The target is a membrane-bound inhibitor of C-type lysozyme from Phyllobacteriaceae.

Target sequence: MRIVAATAFAVSLGFAAQAAEITIDMPDEVEIERTDAAYQCGEFELAVQYINAGSVSLAVFTVEDETVVASNVIAASGAKYAGGRYVLWSQGSDADLYDLMKGEDAEPVSCSEKS

Starting minibinder sequence: GSKQITLPASAEDALNFVSEFIKIRDENGSEFYFSSSEDFSSDEKHKVKITFNFFNFDENYVPPFEDITITFEDEEQREEFLEQLREFLRFLRQ

The two are predicted to dock like this:
Amino acid sequence: MRIVAATAFAVSLGFAAQAAEITIDMPDEVEIERTDAAYQCGEFELAVQYINAGSVSLAVFTVEDETVVASNVIAASGAKYAGGRYVLWSQGSDADLYDLMKGEDAEPVSCSEKS
Amino acid sequence: GSKQITLPASAEDALNFVSEFIKIRDENGSEFYFSSSEDFSSDEKHKVKITFNFFNFDENYVPPFEDITITFEDEEQREEFLEQLREFLRFLRQ
């Protein structure tokens, strides 16, 4: 008797949260600039892809197997990206990662760019 | 041709993205409209399409951004997205 291990699908629970696809179409004149940054955020690493294309400014990153597409929003300084549960607020080579599910007063995780 | 950015996302993350993007555009006086369609291809995709237009500016200014399309794996997610988007739009216009 052979038991087929379905262990790969405990991970699929995380991927079930990605049941959609965002497509942004723009004119040929728009320049698409993609910049990758790697951060050390305390005990974990965060890989962020910053995408700038005309009026579109995004930060794309994965936290705990959830991919976040965060849009640039107005901020007094730095670049603030809001993606529902998470806010990534970059300034220079540093960034703060906020988890809004932990309350508005929760301390962010401080992240430093890895060179 | 045209240029395209494609990103995987949850339906909730897509709603957050679209809602924030609409809010920014609305605050700047931009016009937008949306439509929805069901993808009838063998791939079973369901879609919502949002088009942004920036017309009536002085110099022949045309916004570089035309459409956001959200593709869902099933109709229930698309309908939930639309319901939440309509509620957001109602709240925004208060």

All structures and binding outcomes here are computational predictions, and none has been measured.

What does D67→Y do in the binder's third strand? The edit is predicted to be tolerated, with no real change. D67 makes a backbone hydrogen bond with target D25, but also holds its negative charge close to that acidic residue. Tyrosine keeps the bond, removes the charge and rests against D25. The like charges apparently cost little, and the starting design remains the parent sequence.

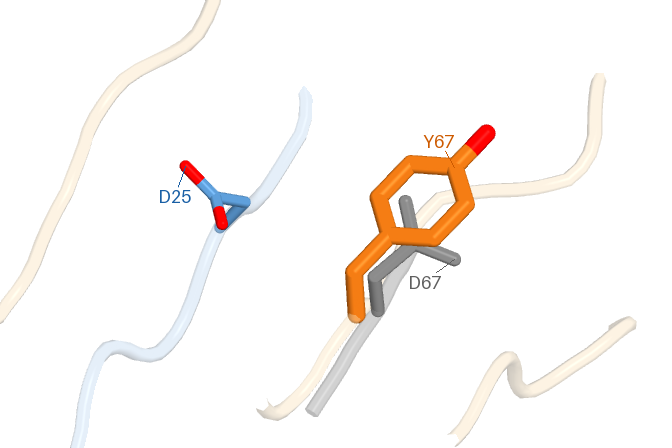
D67→Y beside target D25, with the old side chain in gray, the new one in orange and the target in blue. These views use one predicted model apiece and draw its polar contacts as dashes; the text follows the consensus of the predictions, so the two can differ.

How does F21→A fare in the binder's first helix? It is level with the parent sequence by the score. The phenylalanine lies against target V56, whereas alanine has no steady partner. Elsewhere, binder I5 gains contact with target I24, and binder K3 loses target I32. The ring seems dispensable, and the edit is not kept.

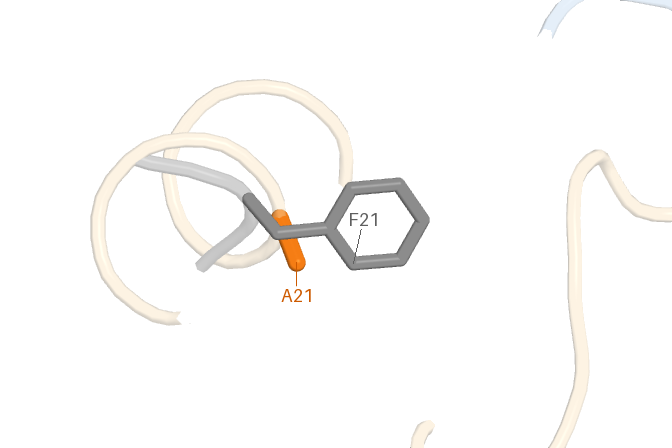
F21→A, with the old binder laid onto the new pose and no target residue near enough to draw.

What happens with I5→T in the binder's first strand? The modelled interaction gets much weaker. I5 pairs its backbone with target I24 and sets its side chain among target M26, I32 and I51. The variant cannot be placed reliably on the target. Threonine is also branched and suits a strand, so the likely problem is a smaller, polar side chain in a hydrophobic patch.

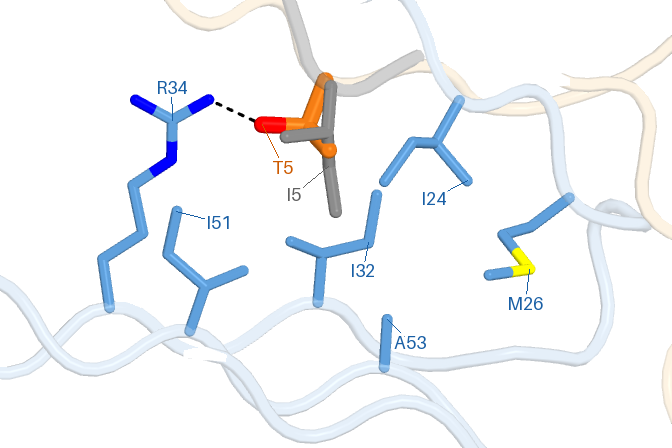
I5→T among target I24, M26, I32, R34, I51 and A53.

And L7→Y, further along that strand? This variant is far inferior by the score. L7 makes a backbone hydrogen bond with target I22 and nestles against target V60 and V69. With tyrosine, no dependable arrangement of the complex emerges. A rigid ring tipped with a hydroxyl is probably too long and too polar for the space leucine fills.

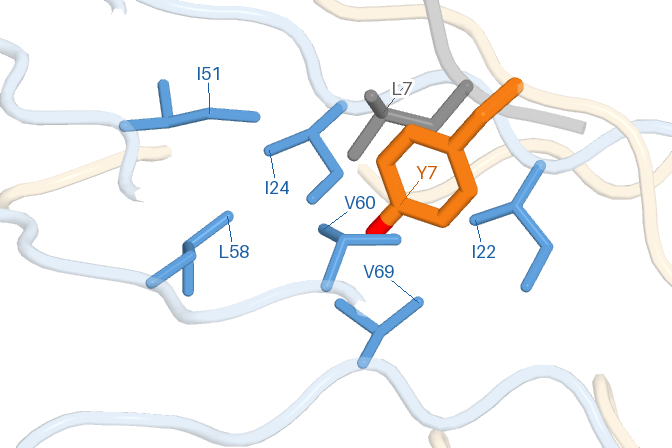
L7→Y with target I22, I24, I51, L58, V60 and V69.

What comes of F65→A, in the loop before the binder's third strand? The modelled interaction is about as strong as before. F65 covers target I24 and V56, while alanine only grazes target D25, M26 and P27. Neighbouring binder E66 loses its backbone bond to target D25 and its contact with P27, but finds a hydrogen bond to target S55. This rearrangement may offset the missing ring, and the parent sequence stays.

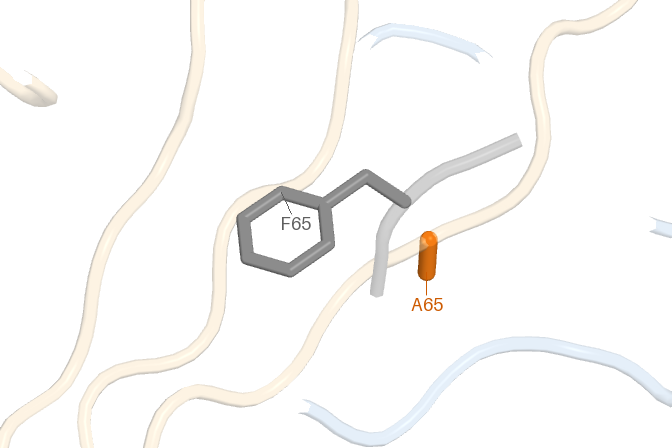
F65→A, with the old binder laid onto the new pose and no target residue within drawing range.

What is the effect of E73→R, just past the binder's third strand? It is predicted to be severely damaging. E73 sits against target A19, and the arginine variant has no trustworthy placement. The edit reverses a charge and lengthens the side chain, but the original contact does not explain so large an effect.

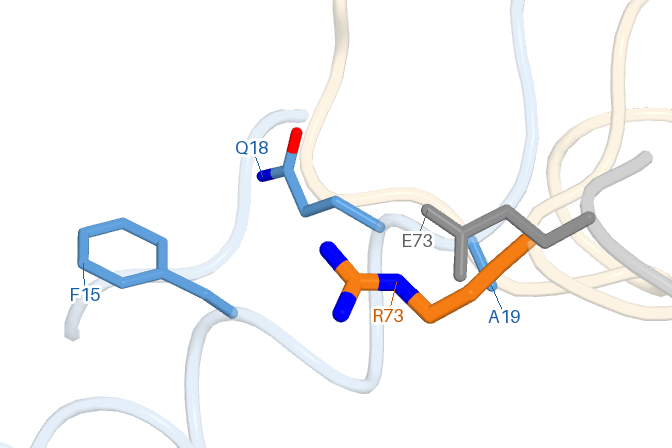
E73→R near target F15, Q18 and A19, with the variant laid onto the earlier design's pose.

How does the design respond to A14→G in its first helix? The modelled interaction weakens sharply. The methyl group of A14 touches target I22, which binder F17 and I70 also contact. With glycine, the way the chains meet becomes uncertain. Losing the methyl could leave a gap in this hydrophobic cluster, and glycine's flexibility may also loosen the helix.

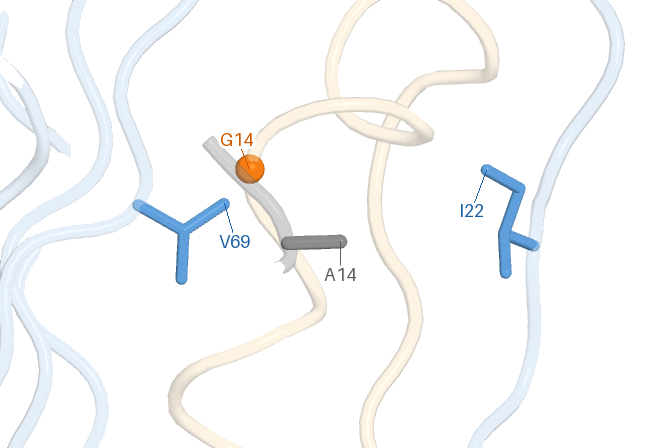
A14→G next to target I22 and V69.

Where does I68→H, in the binder's third strand, leave the design? It is far inferior to the parent sequence by the score. I68 only brushes target I22 and T23, yet the histidine variant yields no convincing complex. Such light contact hardly accounts for the result. The isoleucine may support the binder's own core and hold the strand in position, a job less suited to a polar ring.

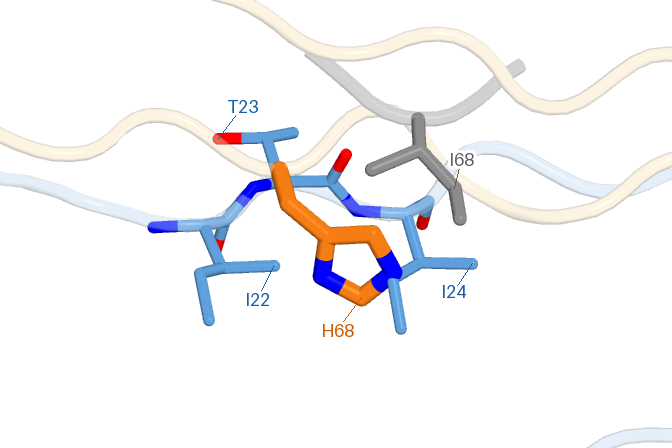
I68→H by target I22, T23 and I24, with the variant laid onto the earlier design's pose.

What follows from G1→S at the binder's N-terminus? The edit is predicted to be highly advantageous. G1 makes a backbone hydrogen bond to target D28, whereas serine bonds to the backbone of target M26 and leans on P27. Farther away, binder D13 gains a hydrogen bond to the backbone of target T67, while binder K3 loses target I32 and binder F17 loses target L58. A small polar side chain may anchor the chain end better, although the distant changes could contribute too. This variant becomes the parent sequence.

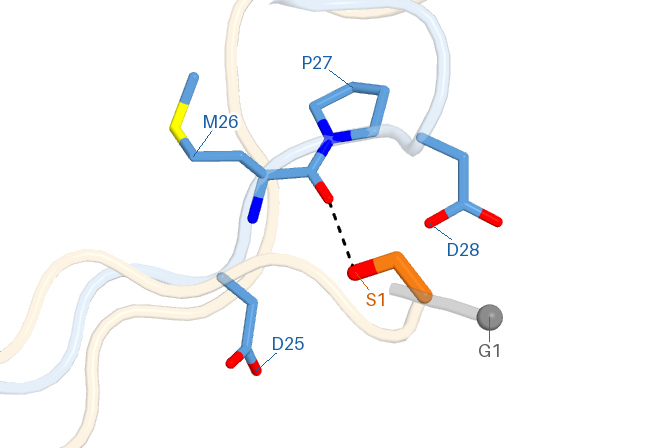
G1→S with target D25, M26, P27 and D28, the old binder laid onto the new pose.

What does A9→V bring to the binder's first strand? The modelled interaction gets stronger. A9 has a backbone bond with target A20 and a contact with target I22. Valine keeps both and adds packing against target A20 and T67, while binder E66 gains contact with target M26. Valine favors strands and plausibly fills space that alanine leaves open. The edit is carried forward, making G1→S/A9→V the parent sequence.

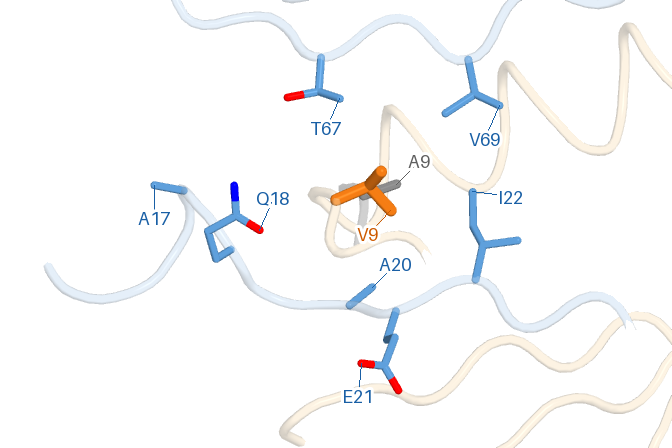
A9→V amid target A17, Q18, A20, E21, I22, T67 and V69.

How does F21→H play out in the binder's first helix? It is predicted to be very damaging. In this parent sequence F21 only skims target S71, and histidine forms a hydrogen bond to it. However, binder V9 loses its packing and binder D13 its hydrogen bond at target T67, and binder E20 leaves target A82. Since alanine is tolerated here in the starting design, the likelier cause is the arrival of a polar ring that shifts the helix, rather than the loss of phenylalanine.

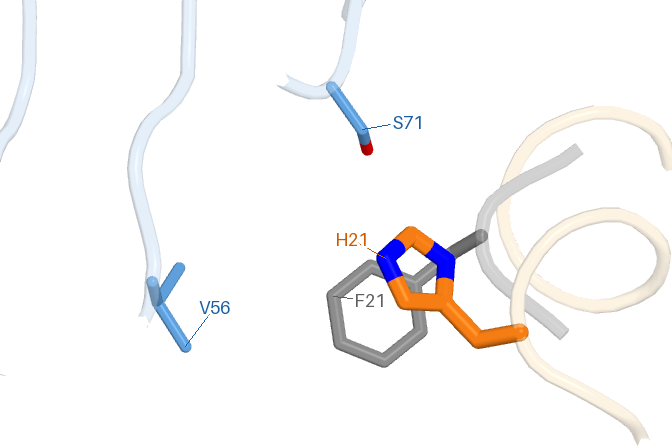
F21→H alongside target V56 and S71.

What about E20→Q in the same helix? By the score, the variant is markedly inferior. E20 rests on target A82, while glutamine bonds to the backbone of target V69 and touches G83. New contacts appear elsewhere, including binder I5 with target V56, but binder V9 and D13 lose those links to target T67, and binder F17 loses target I24. Unlike glutamate, the amide can donate a hydrogen bond, which may draw the helix into a less favorable position.

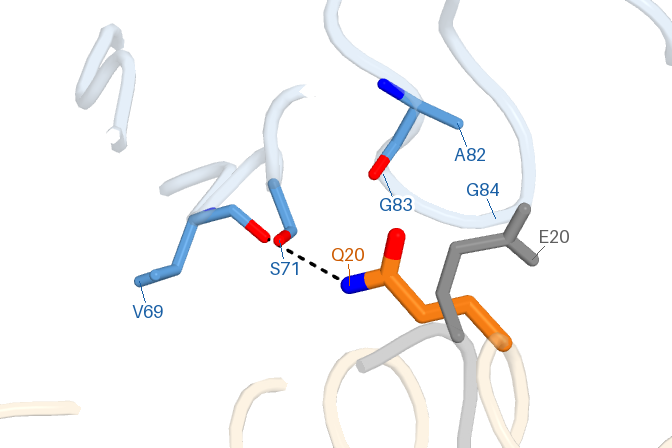
E20→Q with target V69, S71, A82, G83 and G84.

What results from E66→Y in the binder's third strand? The modelled interaction gets weaker. Binder E66 pairs its backbone with target D25 and lies along D25, M26 and P27. Tyrosine keeps M26, reaches target V56 and hydrogen bonds to target S55, but gives up the backbone pairing. Binder V62 also leaves target P27 and E29, and binder F65 leaves M26. The ring seems to pull this segment out of place, at a cost that new contacts with target Q18 do not repay.

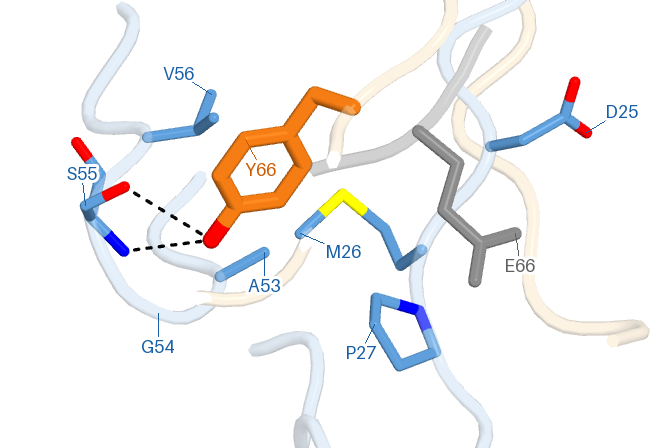
E66→Y with target D25, M26, P27, A53, G54, S55 and V56.

How does P64→W turn out in the preceding binder loop? The prediction is that it is strongly damaging. Proline makes only glancing contacts around target P27 and S55, whereas tryptophan spreads over target P27, V30, G54 and S55. Binder R25 gains hydrogen bonds to S55, but binder I5 loses target I32, and the V9 and D13 links to target T67 break. The bulky ring may displace the binder, and the loop may also miss proline's rigidity.

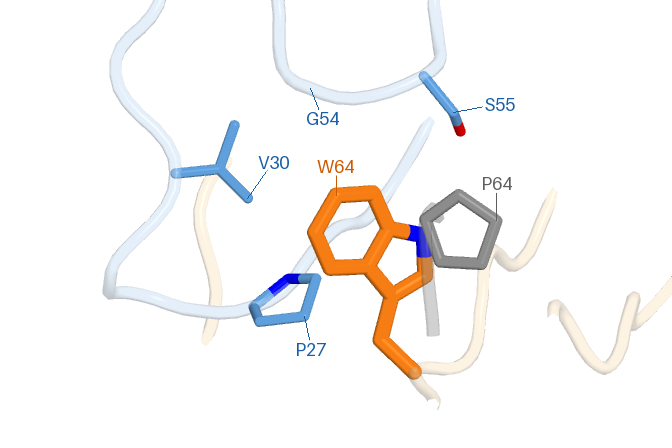
P64→W with target P27, V30, G54 and S55, the old binder laid onto the new pose.

What does S10→V do between the binder's first strand and helix? The modelled interaction becomes far weaker. Both side chains stay at the fringe, serine near target A19 and A20, and valine near target A17, Q18, D65 and T67. Although binder A11 and F21 gain contacts, binder L7 loses target V69, binder A14 loses target I22 and binder E20 loses target A82. Serine often stabilizes the start of a helix, so a branched hydrophobic replacement may distort this junction and unseat its neighbours.

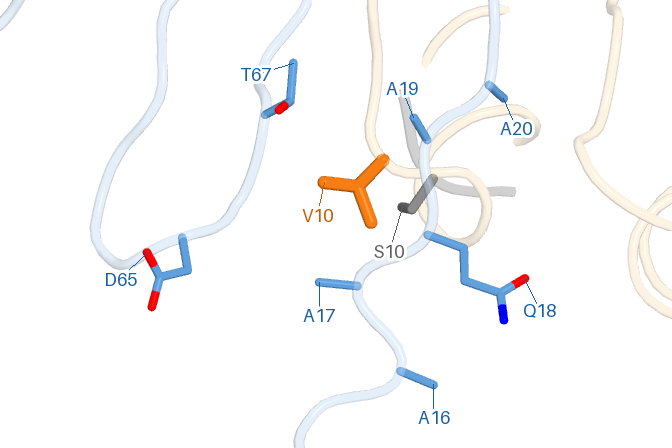
S10→V near target A16, A17, Q18, A19, A20, D65 and T67.

What is the outcome of I68→K in the binder's third strand? This variant is greatly inferior by the score. In the current parent sequence, I68 presses against target I24, and with lysine the complex cannot be modelled with confidence. Taken with the histidine variant, this suggests that the position needs a hydrophobic side chain, whether for the binder's core, the target's surface or both.

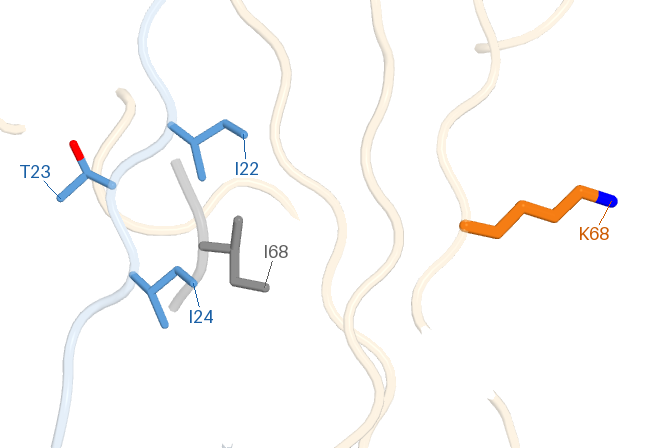
I68→K by target I22, T23 and I24, with the variant laid onto the earlier design's pose.

How does I24→S fare in the binder's first helix? The edit is predicted to be damaging. Binder I24 lies against target S71 and V73, while the shorter serine scarcely reaches target N72 and V73. Binder R25 gains hydrogen bonds to target S55, but binder L7 loses target V60, and the V9 and D13 links to target T67 disappear. The isoleucine probably props up this part of the helix, and the parent sequence is retained.

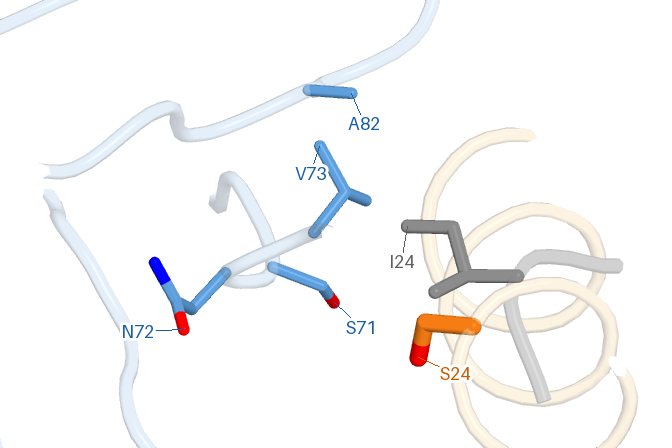
I24→S with target S71, N72, V73 and A82.

The best design overall is G1→S/A9→V, which is far superior to the start by the score and has a confidently predicted interface.

Final sequence: SSKQITLPVSAEDALNFVSEFIKIRDENGSEFYFSSSEDFSSDEKHKVKITFNFFNFDENYVPPFEDITITFEDEEQREEFLEQLREFLRFLRQ

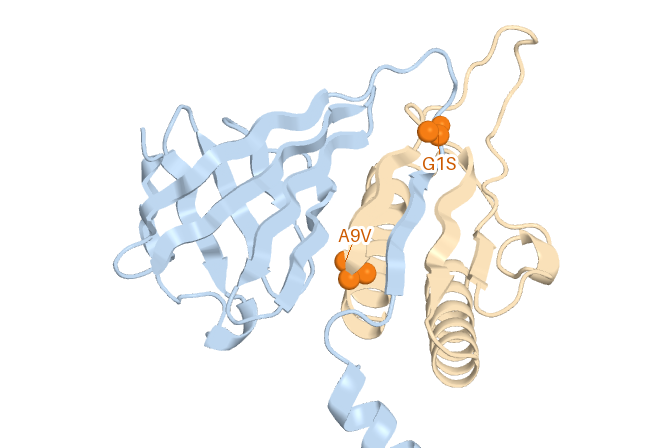
The final complex, with the target in pale blue, the binder in pale orange and the side chains that differ from the start as orange spheres.

For this target, the predictions favor a binder whose first and third strands both make backbone hydrogen bonds along the target stretch from A20 to M26, backed by closely fitted hydrophobic side chains. Binder I5 meets target M26, I32 and I51, and binder L7 meets target V60 and V69. Binder A14 and F17 gather at target I22, binder I68 meets target I24, and binder I24 meets target V73. Valine is preferred to alanine at binder position 9, where it reaches target T67, and serine to glycine at position 1.

The predictions also favor keeping binder S10, E20, P64, E66 and E73. Binder positions 21, 65 and 67 each accept a substitution in the starting design, though without gain. The edits to avoid are polar or charged replacements at binder positions 5, 21, 24 and 68, glycine at 14, and large rings at 7, 64 and 66. A new local contact is a poor guide by itself, because several variants gain one while losing contacts elsewhere, often at target T67, and their predicted binding is weaker.